The starting design was a 79-residue minibinder that lay with two helices against a cyanobacterial homolog of the complementary adaptation response regulator.

Target sequence: MEKQSCNPADLMDQATETRQPNACGHETRPRTILIIDDEEAIQMVIRFGLQMTASWTVLTADSGLTGVQIAQAEQPDAILLDYMMPKMDGMATLKALQSCSETNRIPVIFLTAKVQSLEEQLQTLGISGVITKPFNALDLSKQIAKILEWIE

Starting binder sequence: SLSPEEEERLEHRWLRYLEKYKRDLREARRAFRDAIRRGASDEEVRLARKRVDALESAIQSAKNMIEYYREKKRRREQQ

Structure prediction before any mutation:
């Protein structure tokens, strides 16, 4: 998937529309974002913010194990992964996602209250970025798109 | 986009979430201090702190959403 931001390929082969300010010959597609975070309040504000500002589909998981299962089944365009969770924390969840061929190409962004060194370890960890808590949910879609270089 | 009436309903919904999260935050802060006082495990203390941080973040986001809708209302009323 070319940056995955533009790949409903069969429809784009037929459509010749340009509806964006920077019309480049293809349409913006709704994204699916999986949120893996055991805090319901965080899930709620992220869902609302992404749906309101970008009309993206938001899936939620309250644990690492459930998150891996949903990622396998639903193939989201990206995963926001909480760094600290009970039992199966963010690092263990990241390892599980990277060990499965069905999910190892899905970009992962850590969502964390403490970033002390994670931004310095992006390439080593194989993650696409870090978003710090507290965050403004109204800015989140732009932050995600910037980190992932999505054309929006 | 949403009608003004729908936007007002969402503002009021987020006011209710804000108040809920504020109550939850008070409880989470108490639980965090109690965990420290009891000498709870490092994991229990870190998870208690995480809940405090999560609720602080959710409260800030709720405030931003409320202000977003209030600003839209102000702009409509000035036109």
């Amino acid at each position: 998937m070319e940056k995955q931001s533009c790949n409903p390929a069969d429809l784009m082969d037929q459509a010749t529309e340009t509806r964006q300010p920077n019309a480049c010959g293809h349409e913006t597609r709704p994204r699916t974002i999986l949120i893996i975070d055991d805090e319901e309040a965080i899930q709620m504000v992220i869902r609302f913010g992404l749906q309101m500002t970008a009309s993206w589909t938001v899936l939620t998981a309250d644990s690492g194990l459930t998150g891996v299962q949903i990622a396998q089944a639903e193939q989201p365009d990206a995963i926001l992964l909480d760094y600290m969770m009970p039992k199966m924390d963010g690092m263990a969840t990241l390892k599980a996602l990277q060990s499965c061929s069905e999910t190892n190409r899905i970009p992962v962004i850590f969502l964390t209250a403490k970033v002390q060194s994670l931004e310095e370890q992006l390439q080593t960890l194989g993650i696409s970025g870090v978003i710090t808590k507290p965050f403004n949910a109204l800015d989140l879609s732009k932050q995600i798109a910037k980190i992932l270089e999505w054309i929006e | 986009s949403l009608s003004p009436e729908e936007e007002e309903r969402l503002e009021h919904r987020w006011l209710r979430y804000l108040e809920k999260y504020k109550r939850d935050l008070r409880e989470a802060r108490r639980a965090f201090r109690d965990a420290i006082r009891r000498g709870a495990s490092d994991e229990e203390v870190r998870l208690a702190r995480k809940r405090v941080d999560a609720l602080e973040s959710a409260i800030q986001s709720a405030k931003n959403m409320i202000e977003y809708y209030r600003e839209k209302k102000r702009r409509r009323e000035q036109q």

The binder's second helix made most of the contacts, running from the target's acidic Asp37, Asp38, Glu39 and Asp82, past the loop around Pro134, to a hydrophobic patch of Val45, Phe48, Met52 and Leu138. The first helix rested Trp14, Tyr17 and Tyr21 on the target helix bearing Ala41, Met44 and Phe48. All structures and effects described here were predicted computationally and assessed at the interface; none was measured. Each mutant was built on and compared with the working design, the best one so far.

In the mutant K50W+S61W, the binder lost Lys50, which formed salt bridges with the target's Asp37, Asp38 and Asp82 and hydrogen-bonded to the Met84 backbone, and Ser61, which touched Val45 and bonded to the Phe135 backbone. The pair was computed to be strongly unfavorable, with no reliable binding pose. Tryptophan cannot balance an acidic cluster and may have been too bulky at either site.

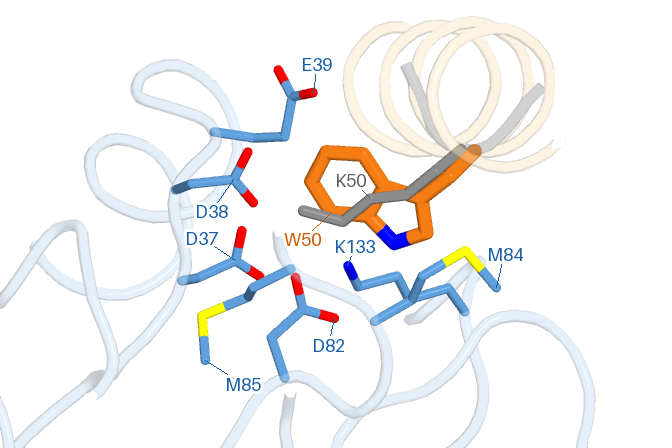
K50W near Asp37, Asp38, Asp82 and Met84, with the old side chain in gray, the new one in orange and target residues in blue. In every panel, a dashed line is a polar contact in that particular model; the discussion ignores those that don't recur across predictions.

R46A+R51K altered the binder's Arg46, which lay against the target's Met84, and Arg51, the salt-bridge partner of Glu39. The calculation heavily disfavored it and could not place the binder with confidence. Lysine kept the charge, so arginine's reach may have mattered, or the cover it gave Met84.

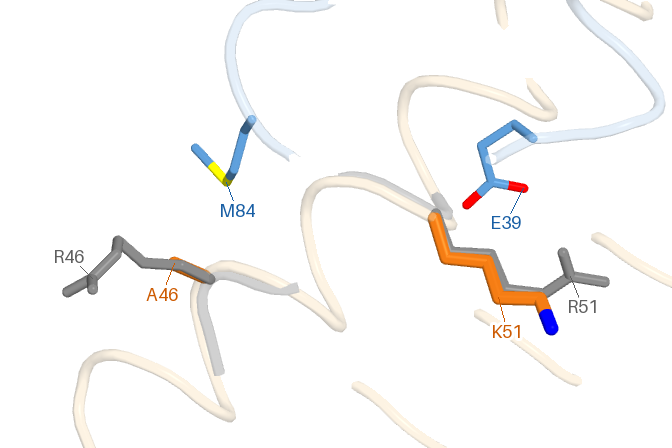
R51K and R46A beside the target's Glu39 and Met84.

A54V+M65E replaced Ala54, nestled against the target's Glu39 and Ile42, and Met65, which met Val45, Phe48 and Leu138. It was computed to be very unfavorable, and its pose was uncertain. Burying a carboxylate in a hydrophobic patch is costly, and valine may also have crowded Ile42.

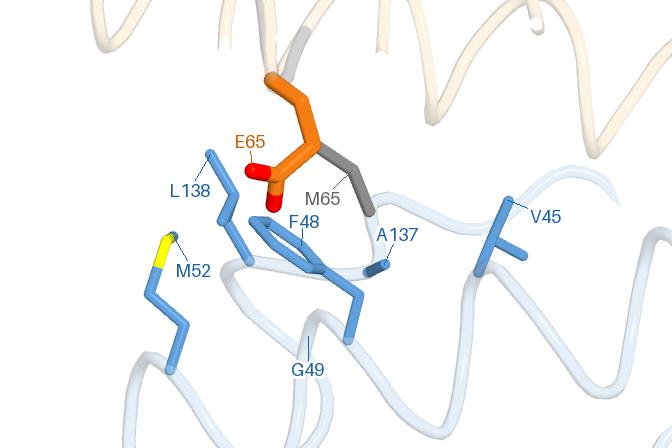
M65E among the target's Val45, Phe48, Met52 and Leu138.

K50Y+L55I exchanged the lysine at the acidic cluster together with Leu55, which only grazed the target's Ala41. This mutant was strongly disfavored by the calculation and found no dependable pose. With Leu55 so peripheral, the lost positive charge was the likelier cause.

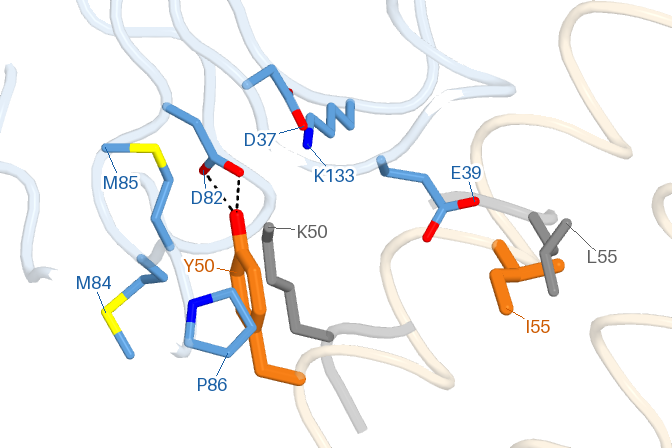
K50Y and L55I, with the target's Asp37, Asp82 and Met84.

On the first helix, R13F+Y17I changed Arg13, which had no lasting target contact, and Tyr17, which leaned on Met44. The combination was computed to be favorable and became the working design. Phe13 reached the target's Pro8 and Phe48, while Ile17 stayed clear of the target. The new aromatic packing plausibly outweighed the contact given up.

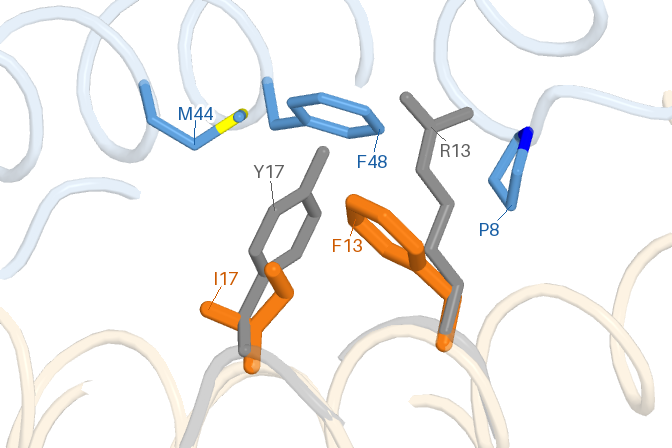
R13F and Y17I near the target's Pro8, Met44 and Phe48.

F13V+L47W replaced that phenylalanine and Leu47, which sat on the target's Met84 and Pro86. The calculation disfavored the pair by a wide margin, leaving the binding mode unresolved. Valine may have been too short to reach Phe48, or tryptophan too large to lie against the loop.

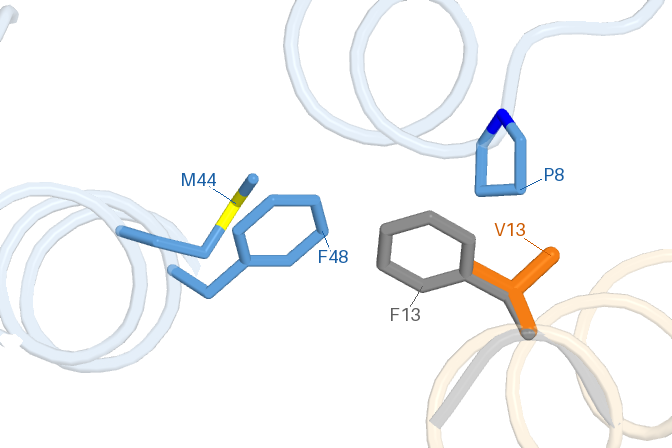
F13V with the target's Pro8, Met44 and Phe48.

R51M+A54V+A58V changed the arginine paired with the target's Glu39 and the alanines facing Ile42 and Ala41, respectively. It was computed to be highly unfavorable, without a trustworthy pose. Methionine cannot form a salt bridge, and branched side chains could have pushed the closely fitted helices apart.

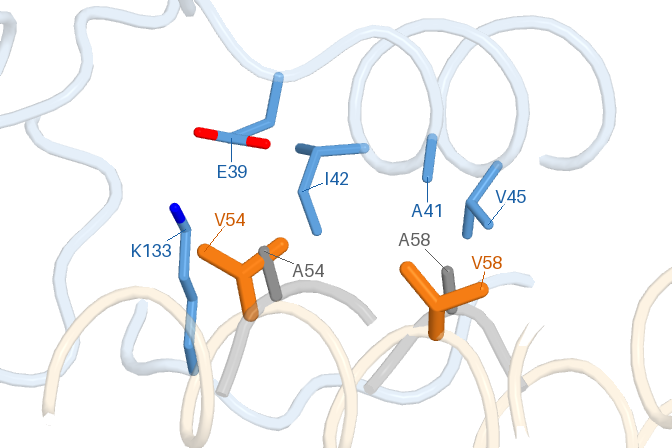
A54V and A58V opposite the target's Glu39, Ala41 and Ile42.

In D53L+M65F, the binder gave up Asp53, which had no stable partner, and Met65, then touching the target's Val45, Phe48 and Met52. The calculation favored this mutant, and both changes were carried forward. Phe65 spread across Val45, Phe48, Gly49, Ala137 and Leu138, whereas Leu53 merely brushed Ala113. The binder's Ser57 gained a hydrogen bond to the Phe135 backbone, and Tyr69 met Phe48 as Phe13 left it. The ring probably filled the hydrophobic hollow better, though its effect was not isolated.

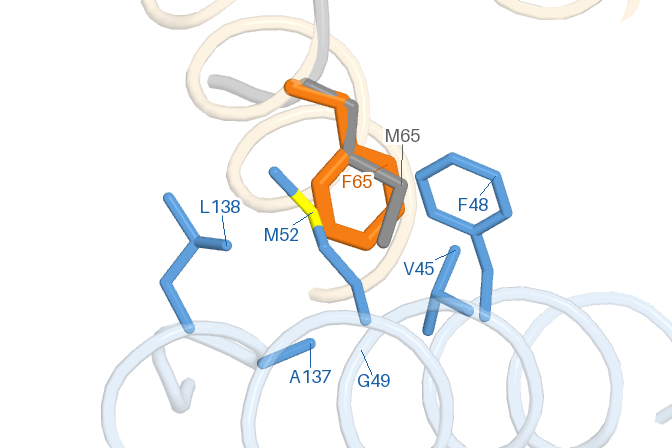
M65F amid the target's Val45, Phe48, Gly49, Ala137 and Leu138.

A54L+F65Y enlarged the alanine beside the target's Glu39 and Ile42 and added a hydroxyl to the ring in that hollow. The result was computed to be strongly unfavorable, and no convincing pose emerged. The hydroxyl may have been buried without a partner, or leucine may have lacked room.

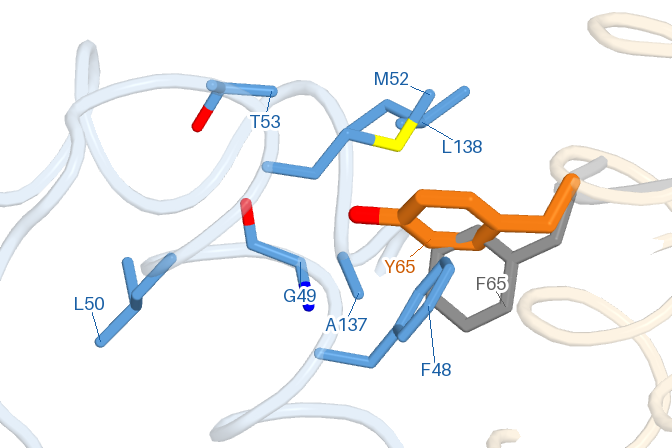
F65Y beside the target's Phe48, Gly49, Met52 and Leu138.

F13R+W14M+F65M removed three aromatic residues: Phe13, by then without a regular contact; Trp14, which covered the target's Met44, Val45 and Phe48; and Phe65 in the hollow. It was disfavored by the calculation. Arg13 touched Phe48, Met14 met only Phe48 and Met52, and Met65 occupied much the same site as before. The binder's Ser57, Ser61 and Asn64 lost hydrogen bonds to Phe135, Ala137 and Asn136, suggesting that the rings had helped seat the helix against this loop.

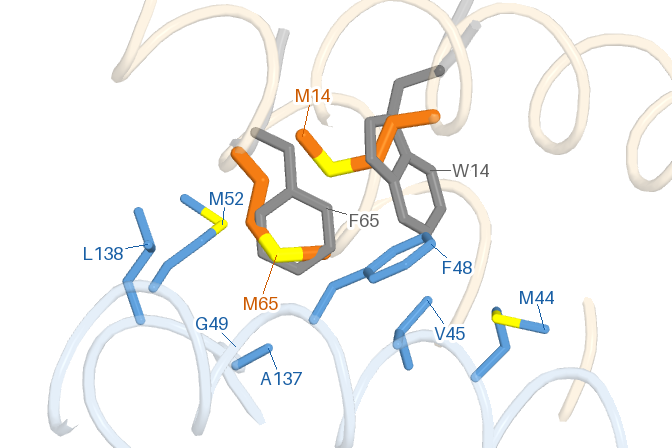
F65M and W14M over the target's Met44, Val45, Phe48 and Met52.

K50W+R51N+F65W replaced the basic residues paired with the target's aspartates and Glu39, along with the phenylalanine beside Gly49. The calculation strongly disfavored it and gave no credible pose. Removing Lys50 relieved a close approach to the target's like-charged Lys133, but that probably counted for little against the lost salt bridges, and Trp65 may have overfilled its site.

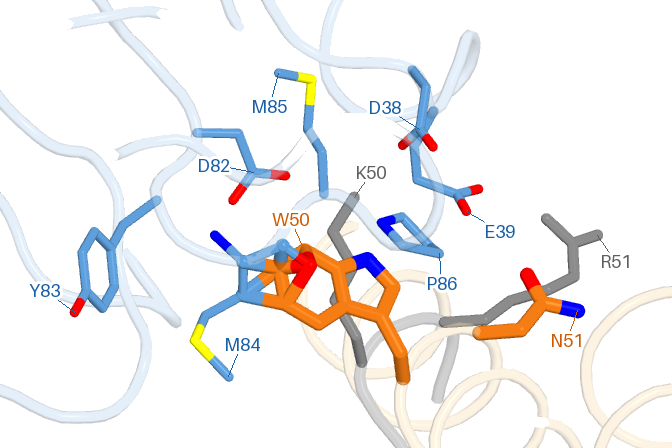
K50W and R51N near the target's Asp38, Glu39, Asp82 and Met84.

E43R+I59V+Q60I involved Glu43, in glancing contact with the target's Lys87, and Ile59 and Gln60, neither of which engaged the target consistently. This set was computed to be favorable and became the working design. Arg43 lay on Pro86 and hydrogen-bonded to its backbone, Ile60 settled against Pro134 and Asn136, and Val59 remained out of contact. The binder's Leu53 now pressed on Ala113 and Lys133, although Ala58 loosened from the target helix and Asn64 lost its hydrogen bond. A wider hold on the target's loops was the likely benefit.

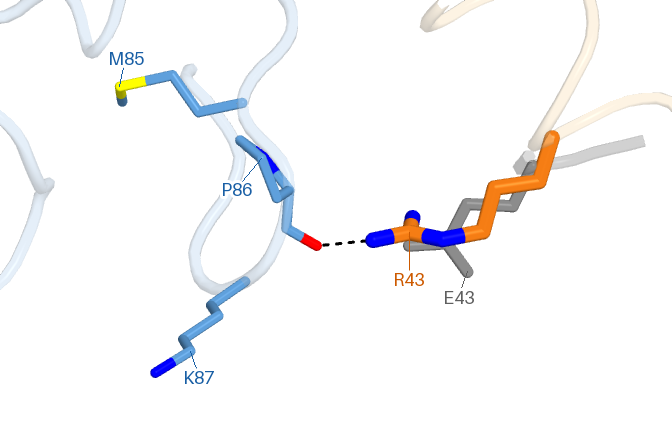
E43R alongside the target's Met85, Pro86 and Lys87.

Y21F+N64G+R76H changed Tyr21, resting on the target's Ala41; Asn64, against Asn136 and Leu138; and Arg76, which made no persistent contact. It was computed to be roughly neutral and was not retained. Phe21 added contact with Val45, Gly64 hardly reached Leu138, and His76 stayed unengaged. Small gains and losses may have cancelled.

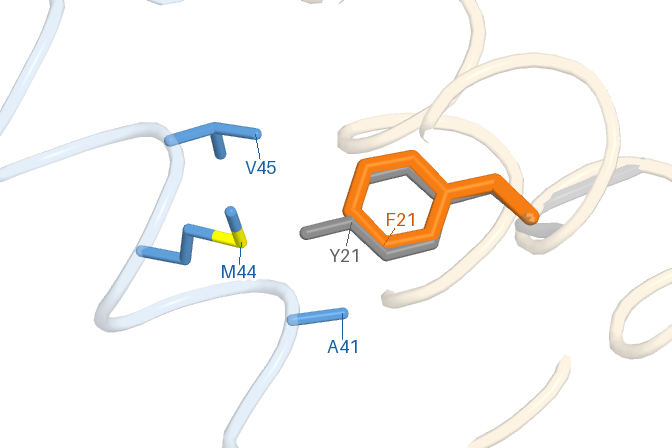
Y21F facing the target's Ala41, Met44 and Val45.

Y21F+A54M combined the same change beside the target's Ala41 with replacement of the alanine at Glu39 and Ile42. The calculation disfavored it. Phe21 again reached Val45 and Met54 kept the alanine's partners, but the binder's Leu53 parted from Lys133 and Phe13 from Met44, which it had come to touch. Since Y21F had appeared in a neutral mutant, suspicion fell on the methionine, whose flexibility may have preserved a pose despite excess bulk.

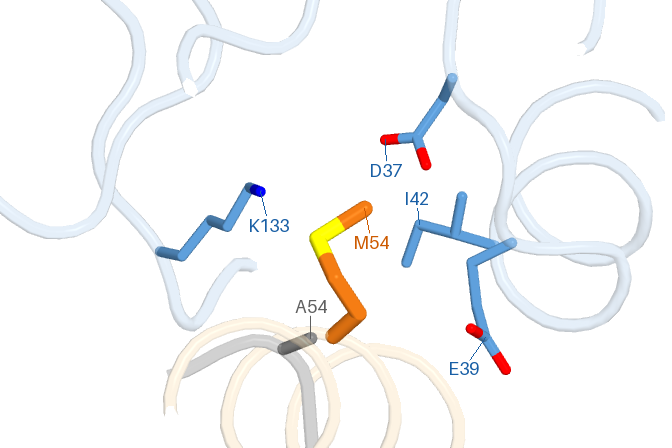
A54M near the target's Asp37, Glu39, Ile42 and Lys133.

A58V+S61I replaced Ala58, now only skimming the target's Ala41 and Val45, and Ser61, which touched Val45 and Ala137 and bonded to the latter's backbone. The pair was computed to be very unfavorable. Val58 met Ala41 and Ile42, and Ile61 met Val45 and Phe135, but the serine's hydrogen bond was gone. Farther along, the binder's Arg43 lost its bond to Pro86 and Arg46 left Met84, as though the added bulk had levered the helix away.

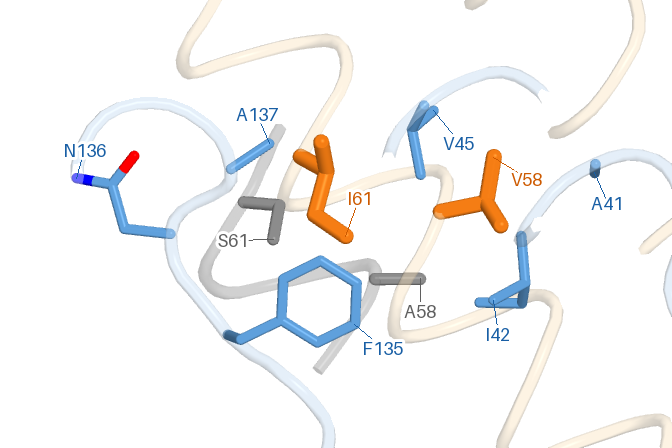
S61I and A58V among the target's Ala41, Ile42, Val45, Phe135 and Ala137.

A54L+F65W put larger residues in place of the alanine against the target's Glu39 and Ile42 and the phenylalanine in the hollow. It was heavily disfavored by the calculation, with no well-defined pose. Either site could have been overfilled; because A54L had also accompanied F65Y, neither larger ring could be judged alone.

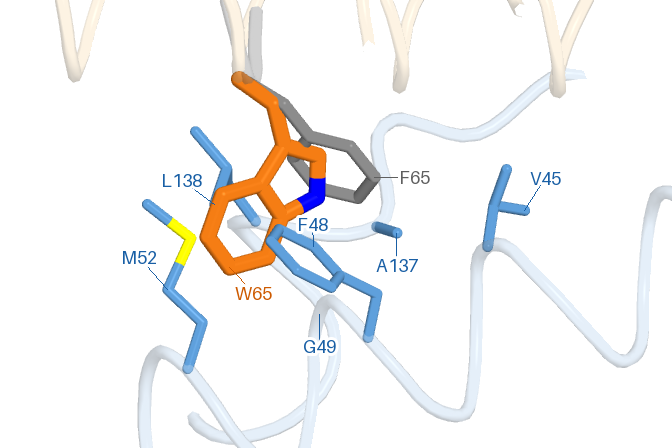
F65W with the target's Val45, Phe48, Gly49 and Leu138.

L53K+S57Y+I60F changed Leu53, on the target's Ala113 and Lys133; Ser57, on Pro134 and Phe135; and Ile60, on Pro134 and Asn136. These changes were computed to be unfavorable. Tyr57 kept the hydrogen bond to the Phe135 backbone and reached Ile42 and Val45, but Lys53 and Phe60 held no steady contacts, and the binder's Arg43 and Ser61 lost their backbone bonds. Lys53 may have been repelled by Lys133, while the rings perhaps fitted the loop less snugly.

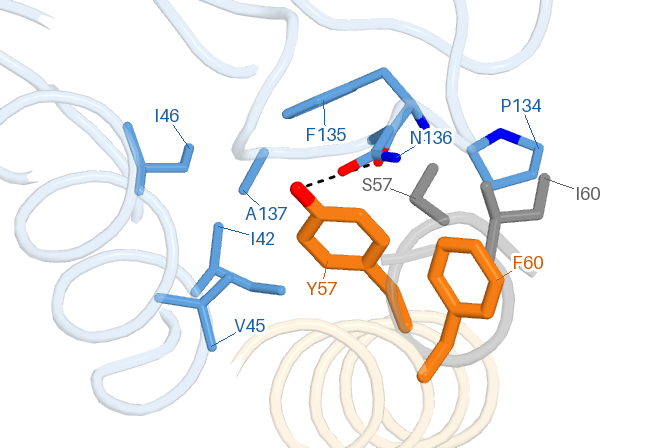
S57Y and I60F near the target's Ile42, Val45, Pro134, Phe135 and Asn136.

The best design overall carried R13F+Y17I+E43R+D53L+I59V+Q60I+M65F. The calculation strongly favored it over the starting design and predicted its interface with confidence.

Final binder sequence: SLSPEEEERLEHFWLRILEKYKRDLREARRAFRDAIRRGASDREVRLARKRVLALESAVISAKNFIEYYREKKRRREQQ

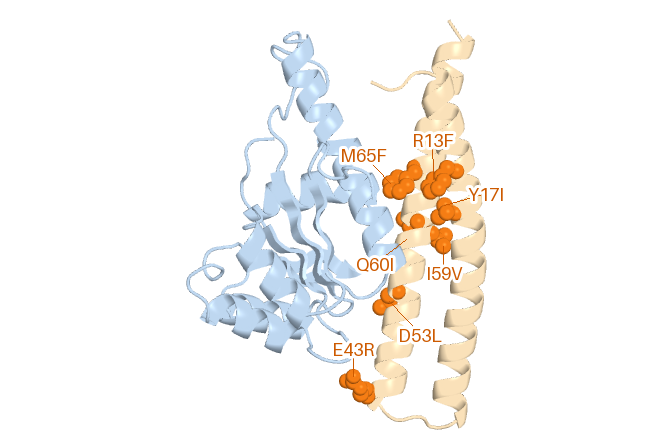
The final complex, with the target in pale blue, the binder in pale orange and side chains differing from the start as orange spheres.

Although no change was tested alone, the predictions favored a binder that met the target's acidic cluster with Lys50 and its Glu39 with Arg51. On the hydrophobic patch around Val45 and Phe48 they favored aromatic packing from Trp14 and Phe65, with Phe13 nearby. Along the target's loops they favored aliphatic side chains at binder positions 47, 53 and 60, and hydrogen bonds to the backbone from Arg43, Ser57 and Ser61. Where the binder approached most closely, at Ala54, Ala58 and Ser61, they favored small residues. The changes to avoid, by the same predictions, were those that removed the salt bridges, added bulk at these tight positions, or put a charged, polar or oversized side chain at position 65.